Substitutions in an antibody Fv directed at a KTSC domain-containing protein

The starting design is an antibody Fv that meets its target, a KTSC domain-containing protein, through the CDR loops of its heavy chain (HC). The light chain (LC) makes no steady contact. All structures and effects on binding described here come from computation rather than experiment.

Target: MEDFGITLSINSRLIEATVHPHIEGETTYYDVTTDDFSISIYKETMYTWAAMDDAGFSAEEIQTIGEQLNDY

Starting design: VH: EVQLVESGGGLVQPGRSLRLSCTASGFEFDLATMDWVRQAPGKGLEWVAEIANQFYGYHTEYAESVKGRFTISRDDSKSIVYLQMNSLRTEDTALYYCTRLLFRRDSGTKYKLLAVWGKGTTVTVSS VL: DIQMTQSPSSVSASVGDRVTITCRASQSIGTKLNWYQQKPGKAPKLLIYKANTLYSGVPSRFSGSGSGTDFTLTISSLQPEDFASYFCQQENQYPWTFGGGTKVEME

Predicted structure:
Amino acid sequence: MEDFGITLSINSRLIEATVHPHIEGETTYYDVTTDDFSISIYKETMYTWAAMDDAGFSAEEIQTIGEQLNDY
Amino acid sequence: EVQLVESGGGLVQPGRSLRLSCTASGFEFDLATMDWVRQAPGKGLEWVAEIANQFYGYHTEYAESVKGRFTISRDDSKSIVYLQMNSLRTEDTALYYCTRLLFRRDSGTKYKLLAVWGKGTTVTVSS
Amino acid sequence: DIQMTQSPSSVSASVGDRVTITCRASQSIGTKLNWYQQKPGKAPKLLIYKANTLYSGVPSRFSGSGSGTDFTLTISSLQPEDFASYFCQQENQYPWTFGGGTKVEME
């Protein structure tokens, strides 16, 4: 799967990120990296996002970031 | 333009205190992780301290040589990182650089790099 | 703490020469190795991260290799602006540590 760029909204600010999708077993993980953080997240259910590597983000913050990947 | 401007250096006697400031501009400071690195005259580089952003809980790390004497802190509303240096010793004499840490990731592994540096502020500890 | 040993401490070279600098870690650091350039009176400038990856804006004559404990920075054809000191730095574990530096100077 190929990397792609995205503009994320975090705390009402636009942040450029690179997303690296990769498959481990039956799960697709999304490594979201900016200059200031890097997290690894996945769809836990059809509607929920969870983190393998949350970098200290709350579950609500992980969900909000993941939902922005859905919109792309 | 990304800029880091250090200030607060000077000549002080051993045992005294000094507070360094680093004013940042041109990037989202409150999302950044910030470090201090020093260089003694004619010597190599020595990492001093780090303070993470709010997402990492403002975690701090210190070199063993300064632990208990130096305190790194930040004021995100002013885009300033501080280094409070107490109980100064002659071996603390150096040019102190403020730096911004960047993250990269490759194949699940995180990489950290000191990509942005100020021009430094000089601290001289002498009798 | 992880000690970083650089060699040589200095090298005299001419424009156009290939220059090789080595860095050894006291324990494995994987590929968590950065290289910096510092010109006299200037702040360090990041050249390479992840042992072999050029940072943005760095000329392709610079290259890095290695993993584990042994690492190399190579300048394939030295340019006048490359006379400077070079430092390796590990980011595998705190405290971050730097090598002692290598000064590349005009012969």

Numbering is sequential along each chain. CDR-H1 lies against target Arg13, Ile15 and Asp36, and CDR-H2 against target loop residues Ala55 and Phe57. In CDR-H3, HC Arg100, Arg104, Arg105 and Lys110 form salt bridges with an acidic surface comprising target Asp35, Asp36 and Asp53.

Trial 1 makes HC L102V in CDR-H3, where the leucine rests against target Asp35. Predicted affinity holds about steady, and the starting design remains the reference, the best design so far. The valine cannot be placed reliably, so its contacts offer no explanation.

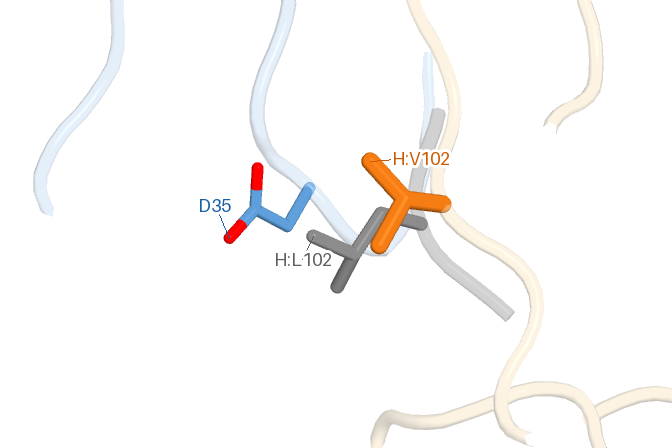
HC L102V beside target Asp35, with the old side chain in gray, the new one in orange and the target in blue. Dashes in these pictures mark polar contacts in a single prediction; the text goes by what most predictions agree on, which may be fewer bonds.

Trial 2 makes HC E28F in CDR-H1, replacing a glutamate salt-bridged to target Arg13. Predicted affinity goes up, and this variant becomes the reference. The phenylalanine lies against target strand residues Arg13 and Ile15. Covering their nonpolar surfaces is probably worth more than an ion pair that competes with water.

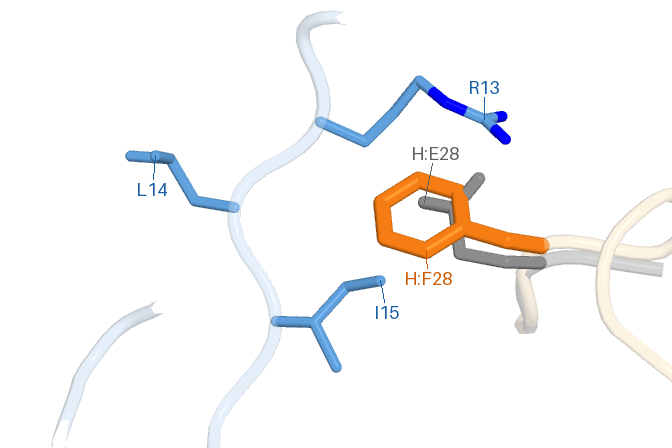
HC E28F with target Arg13, Leu14 and Ile15.

Trial 3, HC F28T, removes that ring from target Arg13 and Ile15. The variant underperforms the reference in modelled binding and is set aside. The threonine's placement is uncertain, though it may be too small to cover the same patch.

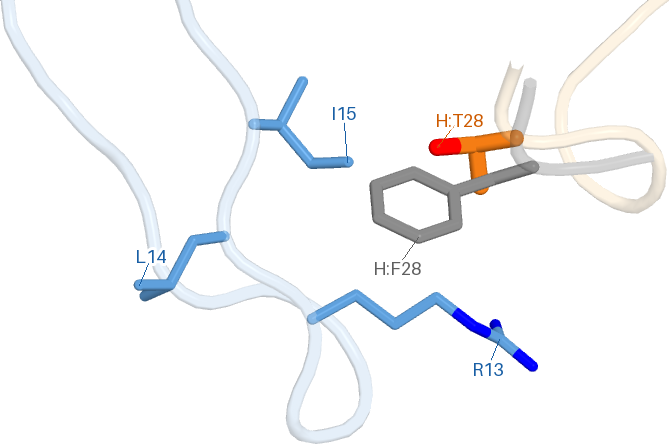
HC F28T with target Arg13, Leu14 and Ile15.

Trial 4 makes HC G57R in CDR-H2, at a glycine with no steady target contact. In silico this looks like a large upgrade, and it joins E28F in the reference. The arginine rests on target Gly56, hydrogen-bonds to its backbone and forms a salt bridge with target Glu61 in a helix. Nearby, HC Asn53 and Tyr56 gain hydrogen bonds to the backbones of target Asp36 and Ser38, respectively, and HC Phe55 reaches target Phe37, while HC Arg105 loses its packing against target Ser38. The arginine seems both to supply a complementary charge and to seat the whole loop.

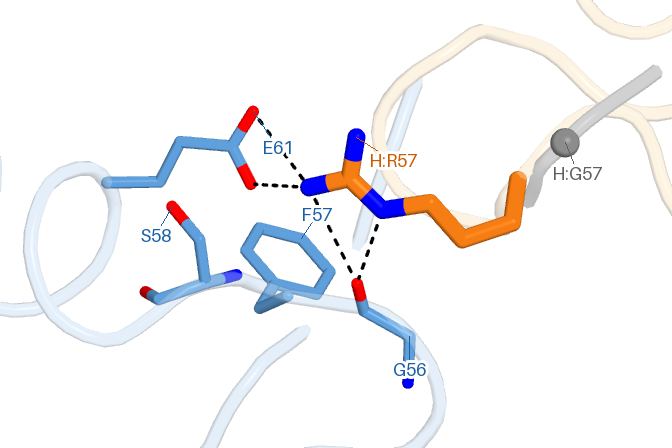
HC G57R with target Gly56, Phe57, Ser58 and Glu61.

Trial 5 repeats HC L102V on this background, where the leucine still touches target Asp35. The variant is expected to keep roughly the affinity of the reference and is not adopted. Valine makes the same contact, suggesting that the shorter side chain suffices.

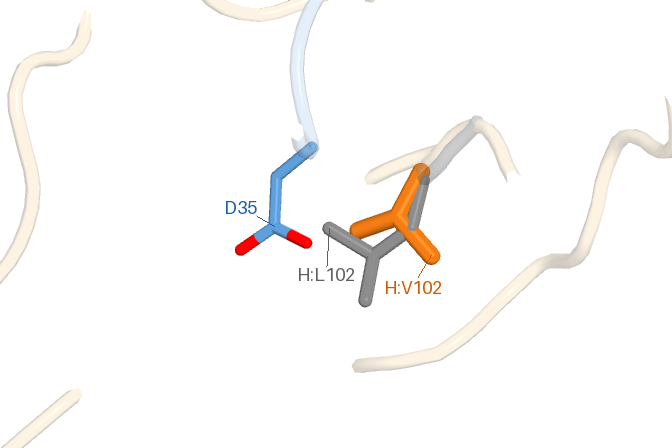
HC L102V with target Asp35.

Trial 6 makes HC M34I in CDR-H1, at a methionine without steady target contact. The substitution sharply reduces predicted affinity, and methionine stays. Isoleucine does not engage the target either, but HC Phe28 loses contact with target Ile15. A β-branched residue may disturb the packing that supports the loop.

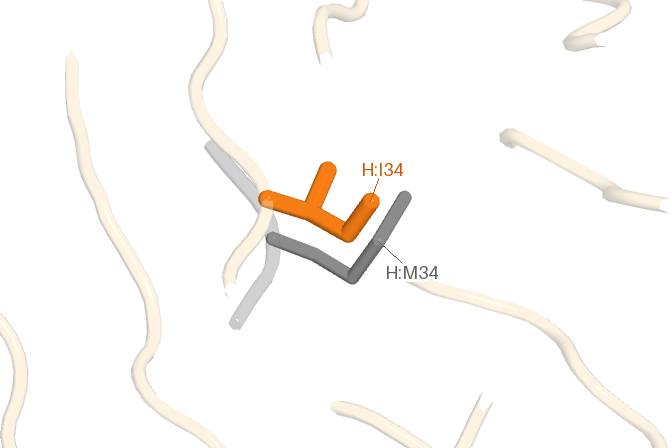
HC M34I, with no target residue near enough to draw.

Trial 7 returns to HC F28T, again replacing the ring that covers target Arg13 and Ile15. Computed affinity goes down, and phenylalanine is retained. Threonine touches Arg13 but not Ile15, which supports a role for that hydrophobic contact.

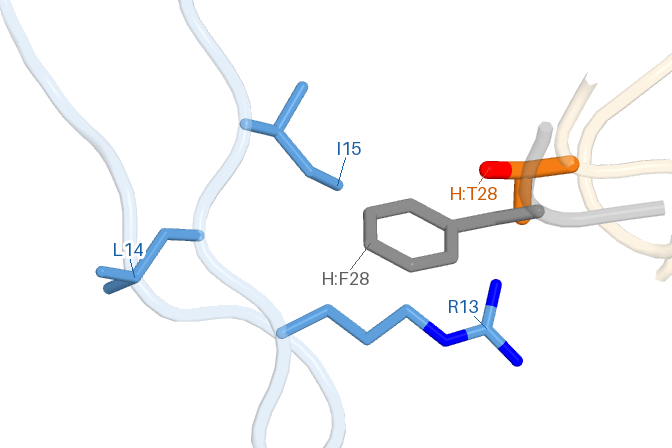
HC F28T beside target Arg13, Leu14 and Ile15.

Trial 8 makes HC G108K in CDR-H3, where the glycine only grazes target Asp31. Predicted affinity stays about the same, leaving the reference unchanged. The lysine forms a salt bridge with target Glu24, whose benefit may be offset by the cost of desolvating and ordering a flexible side chain.

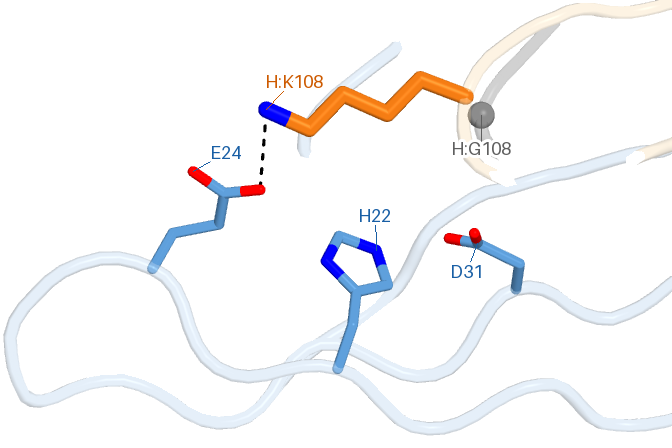
HC G108K with target His22, Glu24 and Asp31.

Trial 9 makes HC Y56L in CDR-H2. The tyrosine sits against target Phe37 and Phe57 and hydrogen-bonds to the backbone of target Ser38. The variant falls short of the reference in predicted binding and is dropped. Leucine touches target Ala55 instead, and HC Phe55 also loses target Phe37. Hydrophobicity alone apparently cannot replace the tyrosine's aromatic packing and hydrogen bonding.

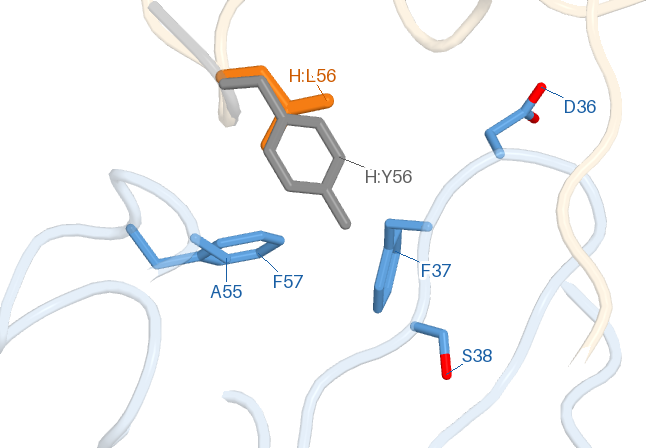
HC Y56L with target Phe37, Ser38, Ala55 and Phe57.

Trial 10, HC R57L, replaces the arginine that engages target Gly56 and Glu61. Computationally this looks like a large downgrade, so arginine stays. Leucine still rests on Gly56 but makes neither the hydrogen bond nor the salt bridge, implying that these polar interactions supply much of the arginine's value.

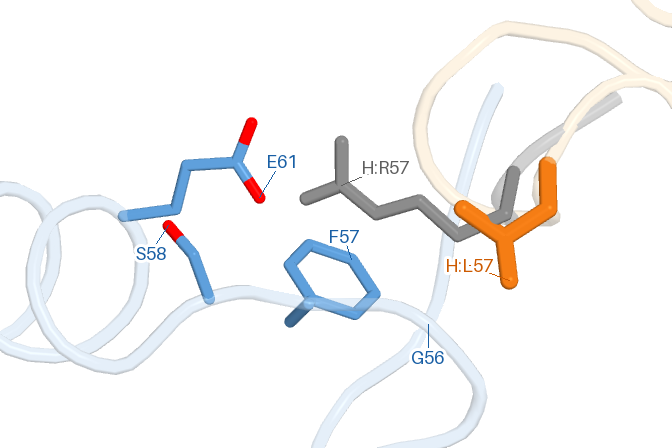
HC R57L with target Gly56, Phe57, Ser58 and Glu61.

Trial 11, HC R57E, reverses the charge facing target Gly56 and Glu61. The variant is predicted to lose a great deal of affinity and is not kept. Glutamate makes no steady contact, plausibly because target Glu61 repels it. HC Asn53 loses its hydrogen bond to target Asp36, and HC Phe55 and Tyr56 leave target Phe37. New contacts from HC Phe55 to target Gly56 and from HC Arg105 to target Ser38 evidently do not compensate.

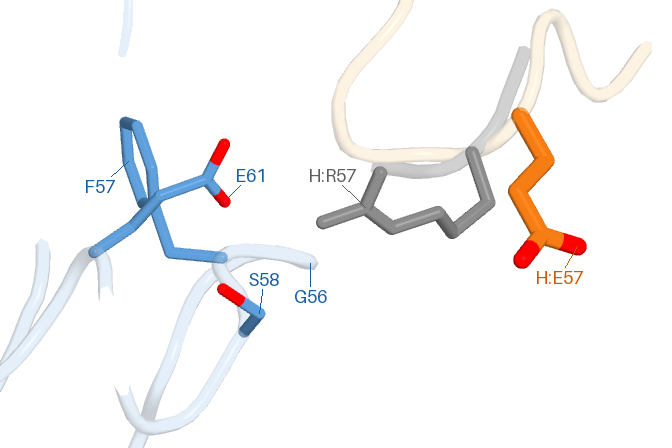
HC R57E with target Gly56, Phe57, Ser58 and Glu61.

Trial 12 makes HC R105Y in CDR-H3. The arginine lies along target Asp31 and Thr33, pairs with the aspartate's charge and hydrogen-bonds to target Ser38. The substitution greatly reduces modelled affinity and is discarded. Tyrosine preserves the packing, adds target His20 and hydrogen-bonds to target Asp31, but the salt bridge and the Ser38 bond are gone. This acidic region appears to need a positive charge.

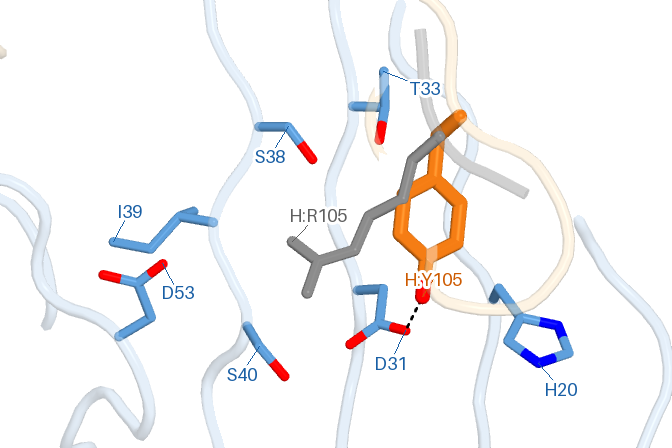
HC R105Y with target His20, Asp31, Thr33, Ser38 and Asp53.

Trial 13 makes HC L31H in CDR-H1, where the leucine contacts target Ile15 and Asp36. Predicted affinity goes down, and leucine is kept. Histidine retains those contacts, adds target Ile10 and Arg13 and hydrogen-bonds to target Asn11. However, packing is lost between HC Phe55 and target Glu61 and between HC Arg57 and target Gly56. Burying a polar ring, or shifting CDR-H2, may cost more than the added contacts return.

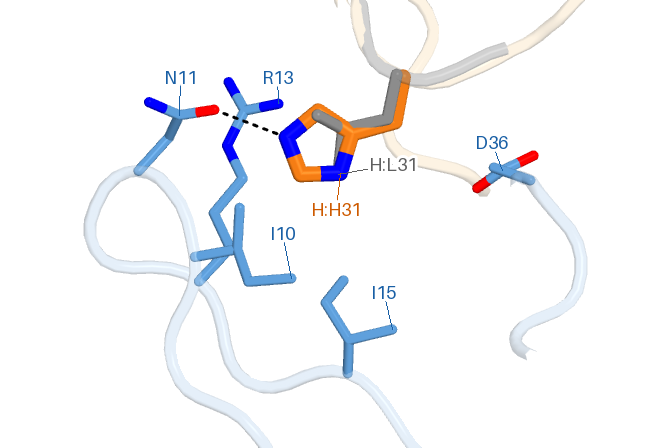
HC L31H with target Ile10, Asn11, Arg13, Ile15 and Asp36.

Trial 14, HC F28E, restores the original glutamate in place of the ring on target Arg13 and Ile15. Predicted affinity falls steeply, and the reference stands. The salt bridge to Arg13 returns, but the ring's packing disappears, as does the salt bridge from HC Arg105 to target Asp31. Nonpolar coverage again seems more valuable here than charge pairing.

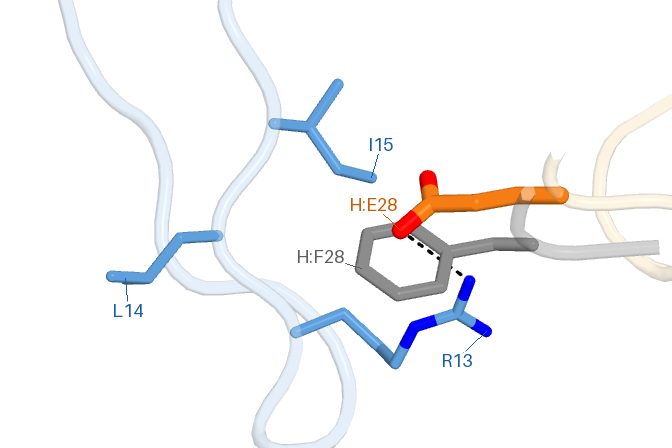
HC F28E with target Arg13, Leu14 and Ile15.

Trial 15 makes HC T33F in CDR-H1, at a threonine with no steady target contact. The variant outperforms the reference in predicted binding and replaces it. The phenylalanine only brushes target Asp36, so direct contacts do not readily explain the gain.

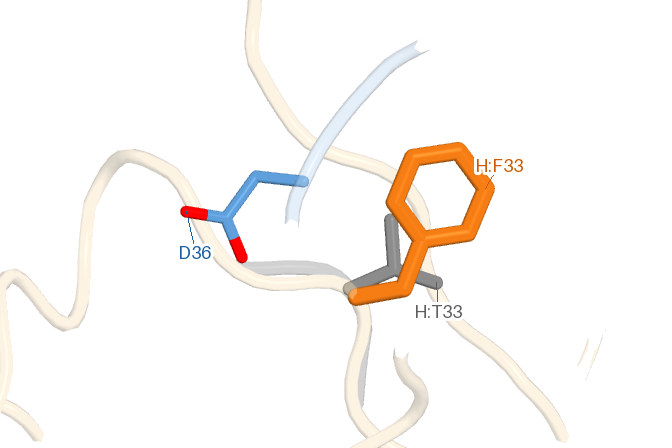
HC T33F with target Asp36.

The best design overall carries HC E28F+T33F+G57R. It is predicted to bind far better than the starting design, and its interface is modelled with confidence.

Final design: VH: EVQLVESGGGLVQPGRSLRLSCTASGFFFDLAFMDWVRQAPGKGLEWVAEIANQFYRYHTEYAESVKGRFTISRDDSKSIVYLQMNSLRTEDTALYYCTRLLFRRDSGTKYKLLAVWGKGTTVTVSS VL: DIQMTQSPSSVSASVGDRVTITCRASQSIGTKLNWYQQKPGKAPKLLIYKANTLYSGVPSRFSGSGSGTDFTLTISSLQPEDFASYFCQQENQYPWTFGGGTKVEME

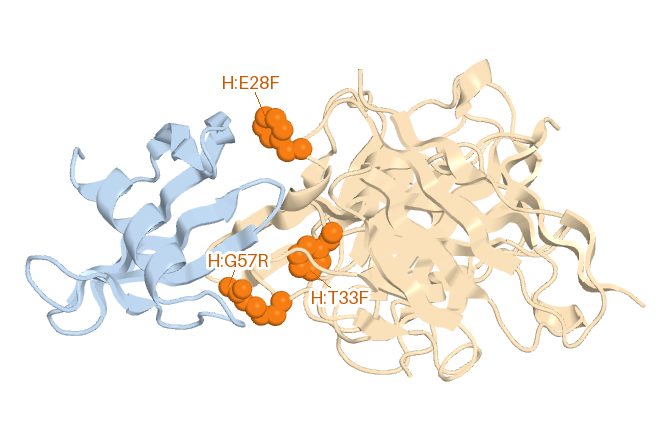
The final complex, with the target in pale blue, the binder in pale orange and side chains that differ from the start as orange spheres.

For this target, the predictions favor nonpolar packing combined with positive charge directed at acidic residues. In CDR-H1, they favor an aromatic ring at HC 28 and leucine at HC 31 over target Arg13 and Ile15, along with phenylalanine at HC 33. In CDR-H2, they favor aromatic HC Phe55 and Tyr56 against target Phe37 and Phe57, with HC Arg57 reaching target Gly56 and Glu61. In CDR-H3, they favor HC Arg105 facing target Asp31 and Asp53. Salt bridges from HC Asp30, Arg100, Arg104 and Lys110, and backbone pairing between HC Phe103 and target Asp35, also support the modelled interface, although these positions, like HC Phe55, are not varied.

The predictions argue against a small polar or acidic residue at HC 28, histidine at HC 31, isoleucine in place of HC Met34, leucine at HC 56 and removal of the positive charge at HC 57 or 105. Valine at HC 102 and lysine at HC 108 make little difference. Added contacts alone do not ensure a predicted gain, and the favored side chains are those that suit the local surface while leaving neighboring loop contacts in place.